# Side-chain changes in a minibinder against purine nucleoside phosphorylase

How can a small helical protein grip a surface that mixes positive charges, negative charges, aromatic rings and exposed loop backbone? That is the problem posed by this site on a purine nucleoside phosphorylase from Alphaproteobacteria. All structures and binding effects described here are computed, and none is measured.

Target sequence: MIAPHPTPHPTPHLTTPNLTGAGASHGFFSRAGGVSRDIFSSLNVGLGSSDDFSNVVENRLRCRETLGADHLLTLYQIHSADVVIVSEPWSGQGPKADAMATRLKGVALGVLAADCMPFLFIDPDAEIIGAAHAGWRGALAGVLEETVRAMVSLGAKPERISCAVGPCMRQPNFEVGLDVLEAFLKRHPDSETFFAPGANADKRQLDLVGFGRSRLASAGVERLDDVRVCTVDCAADYFSYRASRRAGEPDYGRNLSAIALGSGGGA

Starting binder, 78 residues: MKKYKLTKEDKEIVKEIAEEAVKSDDLVKTIVKVLKETGRKNVSYLLREVMDELEKKYGKISDSDEEYADMAFNELFR

This is the structural model for those sequences.
Amino acid sequence: MIAPHPTPHPTPHLTTPNLTGAGASHGFFSRAGGVSRDIFSSLNVGLGSSDDFSNVVENRLRCRETLGADHLLTLYQIHSADVVIVSEPWSGQGPKADAMATRLKGVALGVLAADCMPFLFIDPDAEIIGAAHAGWRGALAGVLEETVRAMVSLGAKPERISCAVGPCMRQPNFEVGLDVLEAFLKRHPDSETFFAPGANADKRQLDLVGFGRSRLASAGVERLDDVRVCTVDCAADYFSYRASRRAGEPDYGRNLSAIALGSGGGA
Amino acid sequence: MKKYKLTKEDKEIVKEIAEEAVKSDDLVKTIVKVLKETGRKNVSYLLREVMDELEKKYGKISDSDEEYADMAFNELFR
């Protein structure tokens, strides 16, 4: 009996030129290509959701196979600046943190988002990767700088790091109150430039990606590609908390963004 | 169309949870604790309504502040 040739389940995802050029196996996955139904249709990877656990496991398997990795690691994200240096794989939701760095081969580092910023990192010379989940609290607390610092502790150099930011909420949709502005100004007095006027005097429009770029530059990382996708505008292709809330849905799916060291097989 | 419809009793519980949460030191932890204590099946619907109540009545969670919701869902389904 001839064993069936593996038929990949297509899991549409974005790549960026700088991470591809650095040899990374990576993807910012859309909501398509999974087995989940209804509000989670179809590639929900969030274990912290009301979706059927077996669907989430299958969806994660499809993403891992697309990346060609032996393991896909994620975190129990707490909107912090905490970074885990990965020395061995784990299963399930993982430790409480918002970013990871590793030198392990065969391991994909994954972060979950549905409007928050996903960042992927590689130093191709040192063969070190990172991934970070950065909402506005984590970005303000320094999760991006801490990810770079963790990569450097493993032997990376900031000037060699290529970074990419995936689908997230963009400034035209990112309304915040003055409490967020005040928090930013307290920690970074020069960060007012990332806030534009909102609908009224009590609202602002936050350029969180711009802030993230400034934090990476301060840590010596200048190579940042941006897929330029707003999850709120593109809710048909990416899960969005904002879109789910506007639709009156009781929960929402999470998108995967993940990176693994390349196998060299592409050469 | 398949949305869960909240009873008047559910709406009263939502108001009570929001009131307790605004008085607490940890808004997310309090919401999740009280929701679990209700024993109700459709806690994700109640959670969304509590978030709406906090924003509308107390100004605690802006439209853009998904992060409290993410933390609450993570804890609720942990």

The binder meets the target mainly through helices 3 and 4. Each candidate is built on, and compared with, the best design so far, called the parent sequence. Mutations always refer to the binder.

## Candidate 1: A69V

Owing to A69V, the complex is predicted to weaken sharply. The binder's A69, in helix 4, rests against the target's Y241, and with valine there is no reliable bound structure. The branched side chain may fit poorly among the parent's neighbouring residues, but no contacts are available to confirm this.

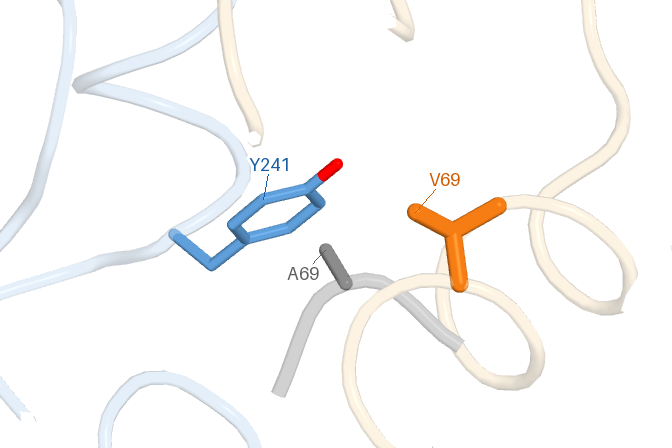
A69V beside the target's Y241, with the old side chain gray, the new one orange and target residues blue. Dashes in these pictures mark polar contacts in a single prediction; some don't hold up in repeat predictions, and the text doesn't count them.

## Candidate 2: D65Y+E66D+Y68F+D70V

With D65Y+E66D+Y68F+D70V, predicted binding comes out far weaker than for the parent sequence. In the parent, helix 4 engages the target's R137 through a D65 salt bridge and a Y68 hydrogen bond, while D70 hydrogen-bonds to the target's H79 and E66 lies against its Y241. The candidate has no dependable placement. Stripping out these polar groups is a plausible cause, though no single mutation can be blamed.

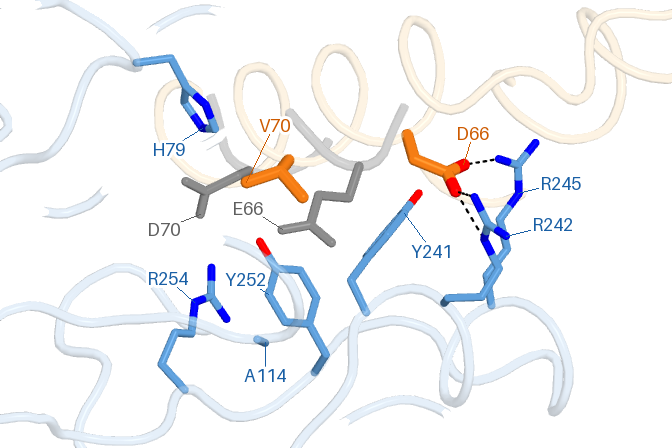
E66D and D70V, with target residues including H79, Y241 and R254.

## Candidate 3: K3E+D52L+S62G+R78I

If K3E+D52L+S62G+R78I is made, binding is likely to be comparable. L52 gives up the salt bridge to the target's R245, and the binder's E67 loses contact with target G135 and W136. Meanwhile, isoleucine at the binder's tip removes a positive charge near target K96, keeps touching Y76 and reaches L47, G48 and Q93. Positions 3 and 62 contribute little contact either way. Gains and losses may cancel, and the parent stays.

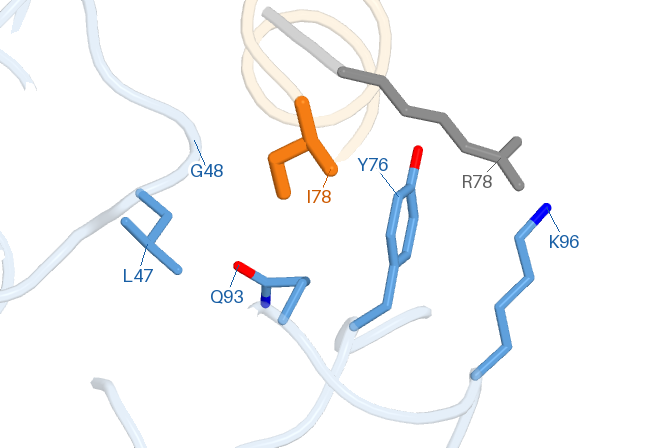
R78I among the target's L47, G48, Y76, Q93 and K96.

## Candidate 4: T38S+R40P+S44P+A69G

If the binder takes on T38S+R40P+S44P+A69G, its engagement with the target will likely be severely impaired. T38 and R40 have no lasting target contacts in the parent, whereas S44 touches the target's P250 and A69 its Y241. The modelled complex becomes too uncertain to interpret. Proline restricts the backbone and glycine loosens it, so disturbed helices are one possible explanation.

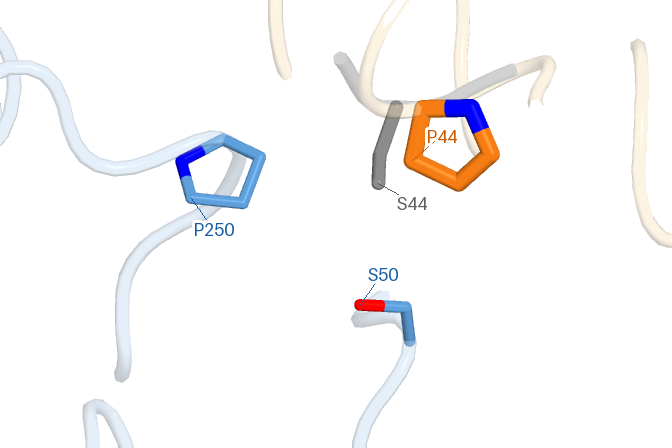
S44P near the target's S50 and P250.

## Candidate 5: R48Y+D52Y+D65W+N74L

R48Y+D52Y+D65W+N74L marks a large predicted regression from the parent sequence. The parent's R48 hydrogen-bonds to target S244 and the E249 backbone, D52 and D65 pair with target R245 and R137, and N74 bonds to the backbone of target Q77. No convincing complex forms once all are replaced. Losing so many polar links while adding bulk may be too much at once.

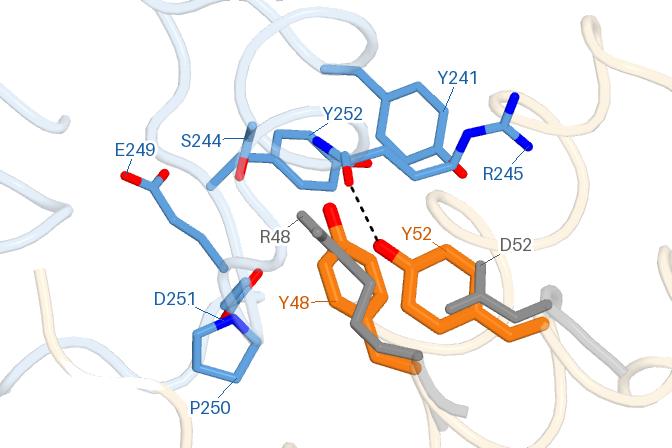
R48Y and D52Y, with target residues including S244, R245, E249 and P250.

## Candidate 6: M51R

Owing to M51R, the modelled complex weakens greatly. The binder's M51, in helix 3, only grazes the target's R245. Arginine puts a second positive charge beside that residue, and the binder's Y68 also stops packing against target R137. Charge repulsion is the natural inference: even a marginal position can be costly when its charge clashes with the surface.

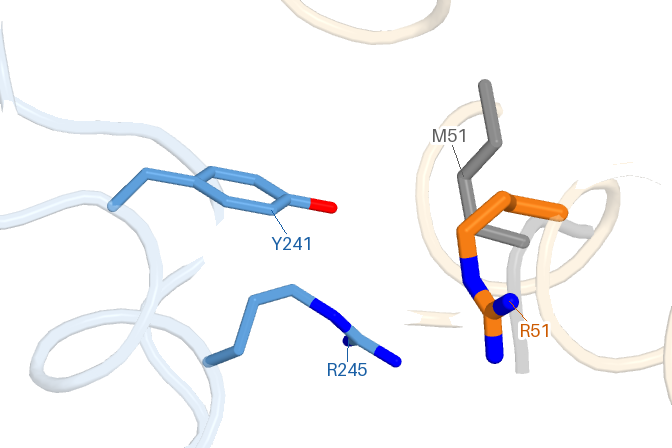
M51R near the target's Y241 and R245.

## Candidate 7: F77L

With F77L, computed binding comes out much weaker than for the parent sequence. The binder's F77, at the end of helix 4, lies against the target's G48, S49 and S50. Leucine leaves the binder without a trustworthy position. These small loop residues may suit a flat ring better than a branched aliphatic group, so hydrophobicity alone seems insufficient.

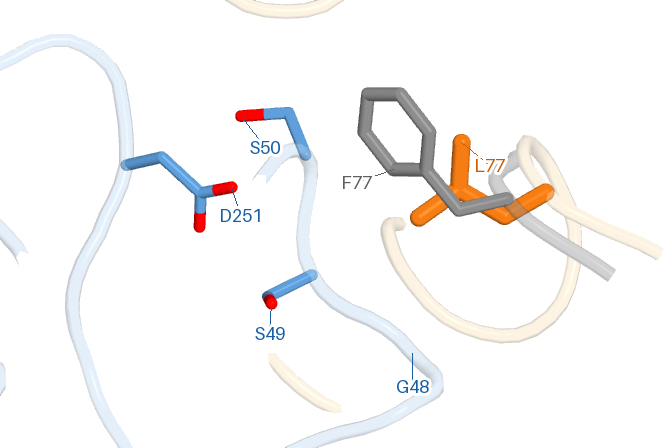
F77L beside the target's G48, S49, S50 and D251.

## Candidate 8: F73E

If F73E is made, binding is likely to be far poorer. The binder's F73, in helix 4, sits against the target's D251 and Y252. With glutamate, the binder's placement is unresolved. A carboxylate here would face the acidic D251, which suggests repulsion.

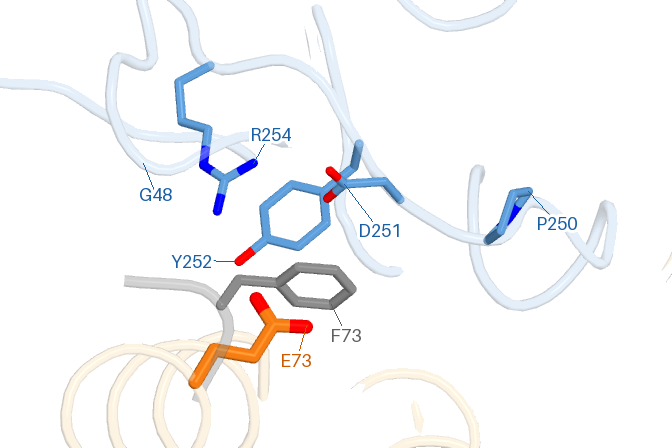
F73E, with target residues including D251, Y252 and R254.

## Candidate 9: K3R+S64E+E66R+A69L

If the binder takes on K3R+S64E+E66R+A69L, its engagement will likely be badly impaired. In the parent, K3 makes no stable contact, S64 brushes target E175, V176 and R242, and E66 and A69 both touch target Y241. E66R might be expected to relieve repulsion from the target's D115, yet no credible complex results. Crowding near Y241 is possible, but the cause remains open.

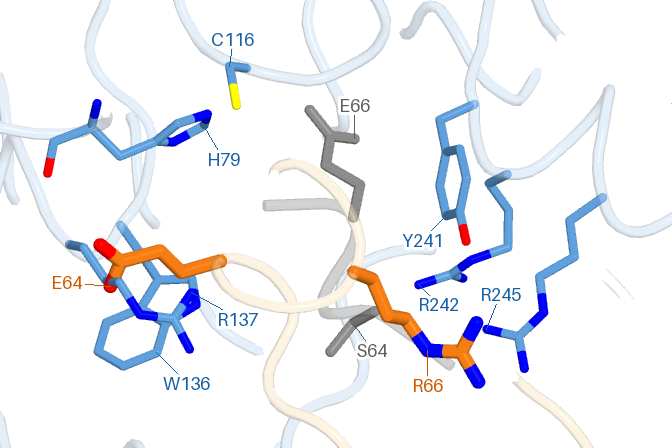
S64E and E66R laid onto the parent's pose, with target residues including R137, Y241 and R242.

## Candidate 10: R48F+E67D+A69V+F77Y

R48F+E67D+A69V+F77Y gives a predicted improvement on the parent sequence. F48 trades arginine's hydrogen bonds for broader packing, keeping the target's R245 and P250 and adding Y241, D251 and Y252. The shorter D67 retains the hydrogen bond to target H79 and the salt bridge to R137, but withdraws from G135 and W136. V69 still touches target Y241, and Y77 still covers the G48–S50 loop.

Elsewhere, the binder's K3 engages target G248 and E249, while M71 loses target H79 and N74 loses a backbone bond to target Y76. The wider aromatic contact may help, but no mutation can be credited individually. A69V, so damaging alone, is accommodated here, so its effect appears to depend on context. All four mutations carry forward into the new parent.

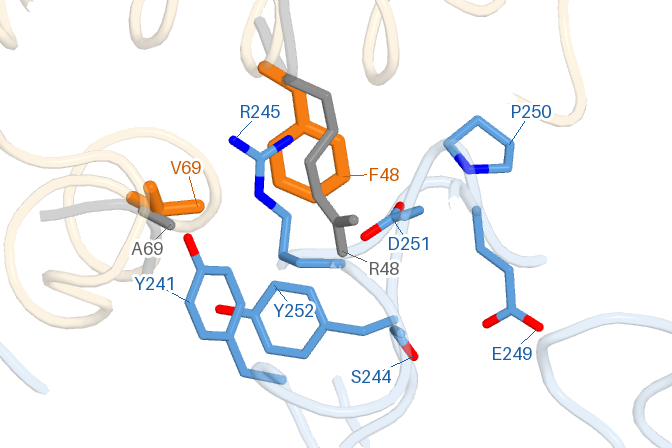
R48F and A69V, with target residues including Y241, R245, P250 and Y252.

## Candidate 11: Y4S+D65K+E66M+D67P

Owing to Y4S+D65K+E66M+D67P, the complex is expected to weaken drastically. The parent's Y4 rests on target P250, E66 on Y241, and D65 and D67 both pair with the target's R137. The candidate yields no firm binding geometry. Removing those acids, adding lysine near R137 and putting proline into helix 4 could each contribute.

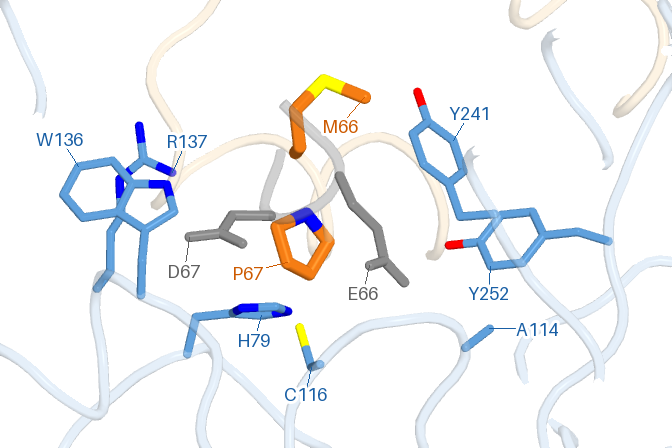
D67P and E66M laid onto the parent's pose, with target residues including H79, R137 and Y241.

## Candidate 12: Y77R

With Y77R, predicted binding comes out weaker than for the parent sequence. Arginine still reaches the target's G48 and S50 but misses S49. The binder's S44 also loses its contacts with target P250 and D251, and new contacts with target E249 and R137 apparently do not compensate. As with leucine, the result suggests that this loop prefers an aromatic ring.

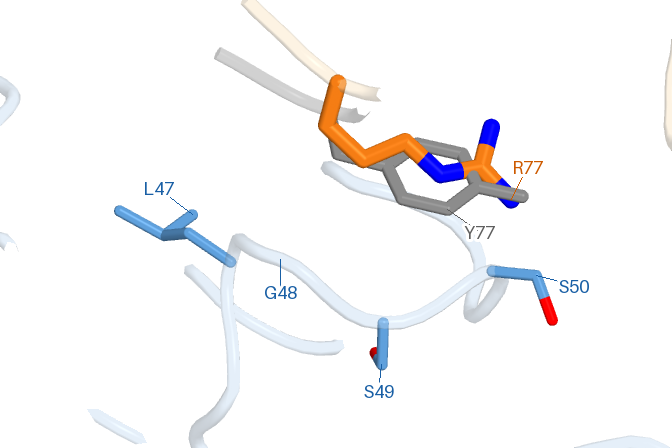
Y77R beside the target's L47, G48, S49 and S50.

## Candidate 13: F73Q

If F73Q is made, binding is likely to be better. Where phenylalanine simply lies against the target's D251 and Y252, glutamine hydrogen-bonds to both and to R254. The binder's N42 gains contact with target S50, and S44 switches its hydrogen bond from target P250 to D251. There are costs: D65 loses its salt bridge to target R137, D67 loses its hydrogen bond to H79, and D63 approaches the acidic E175.

A neutral amide can both donate and accept hydrogen bonds, which may explain why it succeeds where the similarly sized glutamate fails, although that mutation has a different parent. F73Q carries forward.

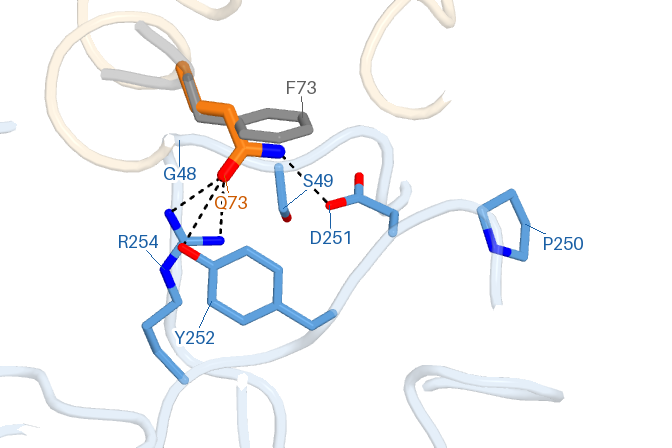
F73Q, with target residues including D251, Y252 and R254.

## Candidate 14: M1Q+D52N+E66D+E75H

If the binder takes on M1Q+D52N+E66D+E75H, its engagement will likely be impaired. N52 reduces the salt bridge with target R245 to a hydrogen bond, and H75 keeps touching target Y76 but loses the hydrogen bond to it and the salt bridge to K96. D66 retreats from target D115, and position 1 stays peripheral. D65 and D67 recover their links to target R137 and H79, but D65 leaves Y241 and D63 loses its bond to R242. The lost charge pairs may outweigh the gains, and the parent stays.

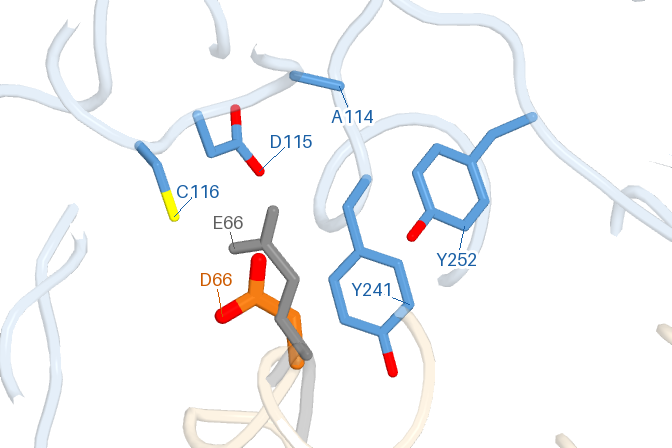
E66D, with target residues including D115, Y241 and Y252.

## The final design

Candidate 13 is the best design overall, carrying R48F+E67D+A69V+F73Q+F77Y. Its modelled interface is confident, and its predicted binding is far better than that of the start.

Final binder: MKKYKLTKEDKEIVKEIAEEAVKSDDLVKTIVKVLKETGRKNVSYLLFEVMDELEKKYGKISDSDEDYVDMAQNELYR

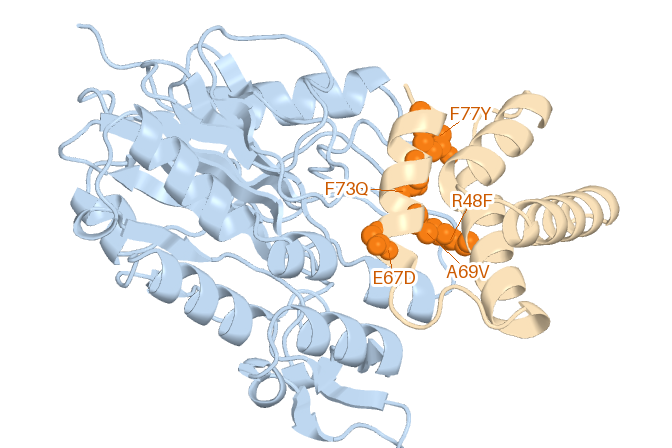
The final complex, with the target pale blue, the binder pale orange and side chains that differ from the start as orange spheres.

## What the target wants

The clearest evidence comes from single mutations. The predictions favor a neutral hydrogen-bonding amide at binder position 73, facing the target's D251, Y252 and R254, and an aromatic ring at 77, over the target's G48–S50 loop. They disfavor glutamate at 73, leucine or arginine at 77, and arginine at 51 beside the target's R245.

With support only from combined mutations, the predictions favor phenylalanine at binder position 48, against target R245 and P250–Y252, and acids opposite the target's basic residues. In the final model, binder D52 and D65 pair with R245, D63 with K203, D67 with R137, D70 with R254 and E75 with K96, although D52 can be lost without net cost in one combination. Position 69, against target Y241, favors alanine or, with suitable accompanying mutations, valine. Combinations that put proline into the contact helices or remove several polar contacts from helix 4 are predicted to fare poorly and are best avoided.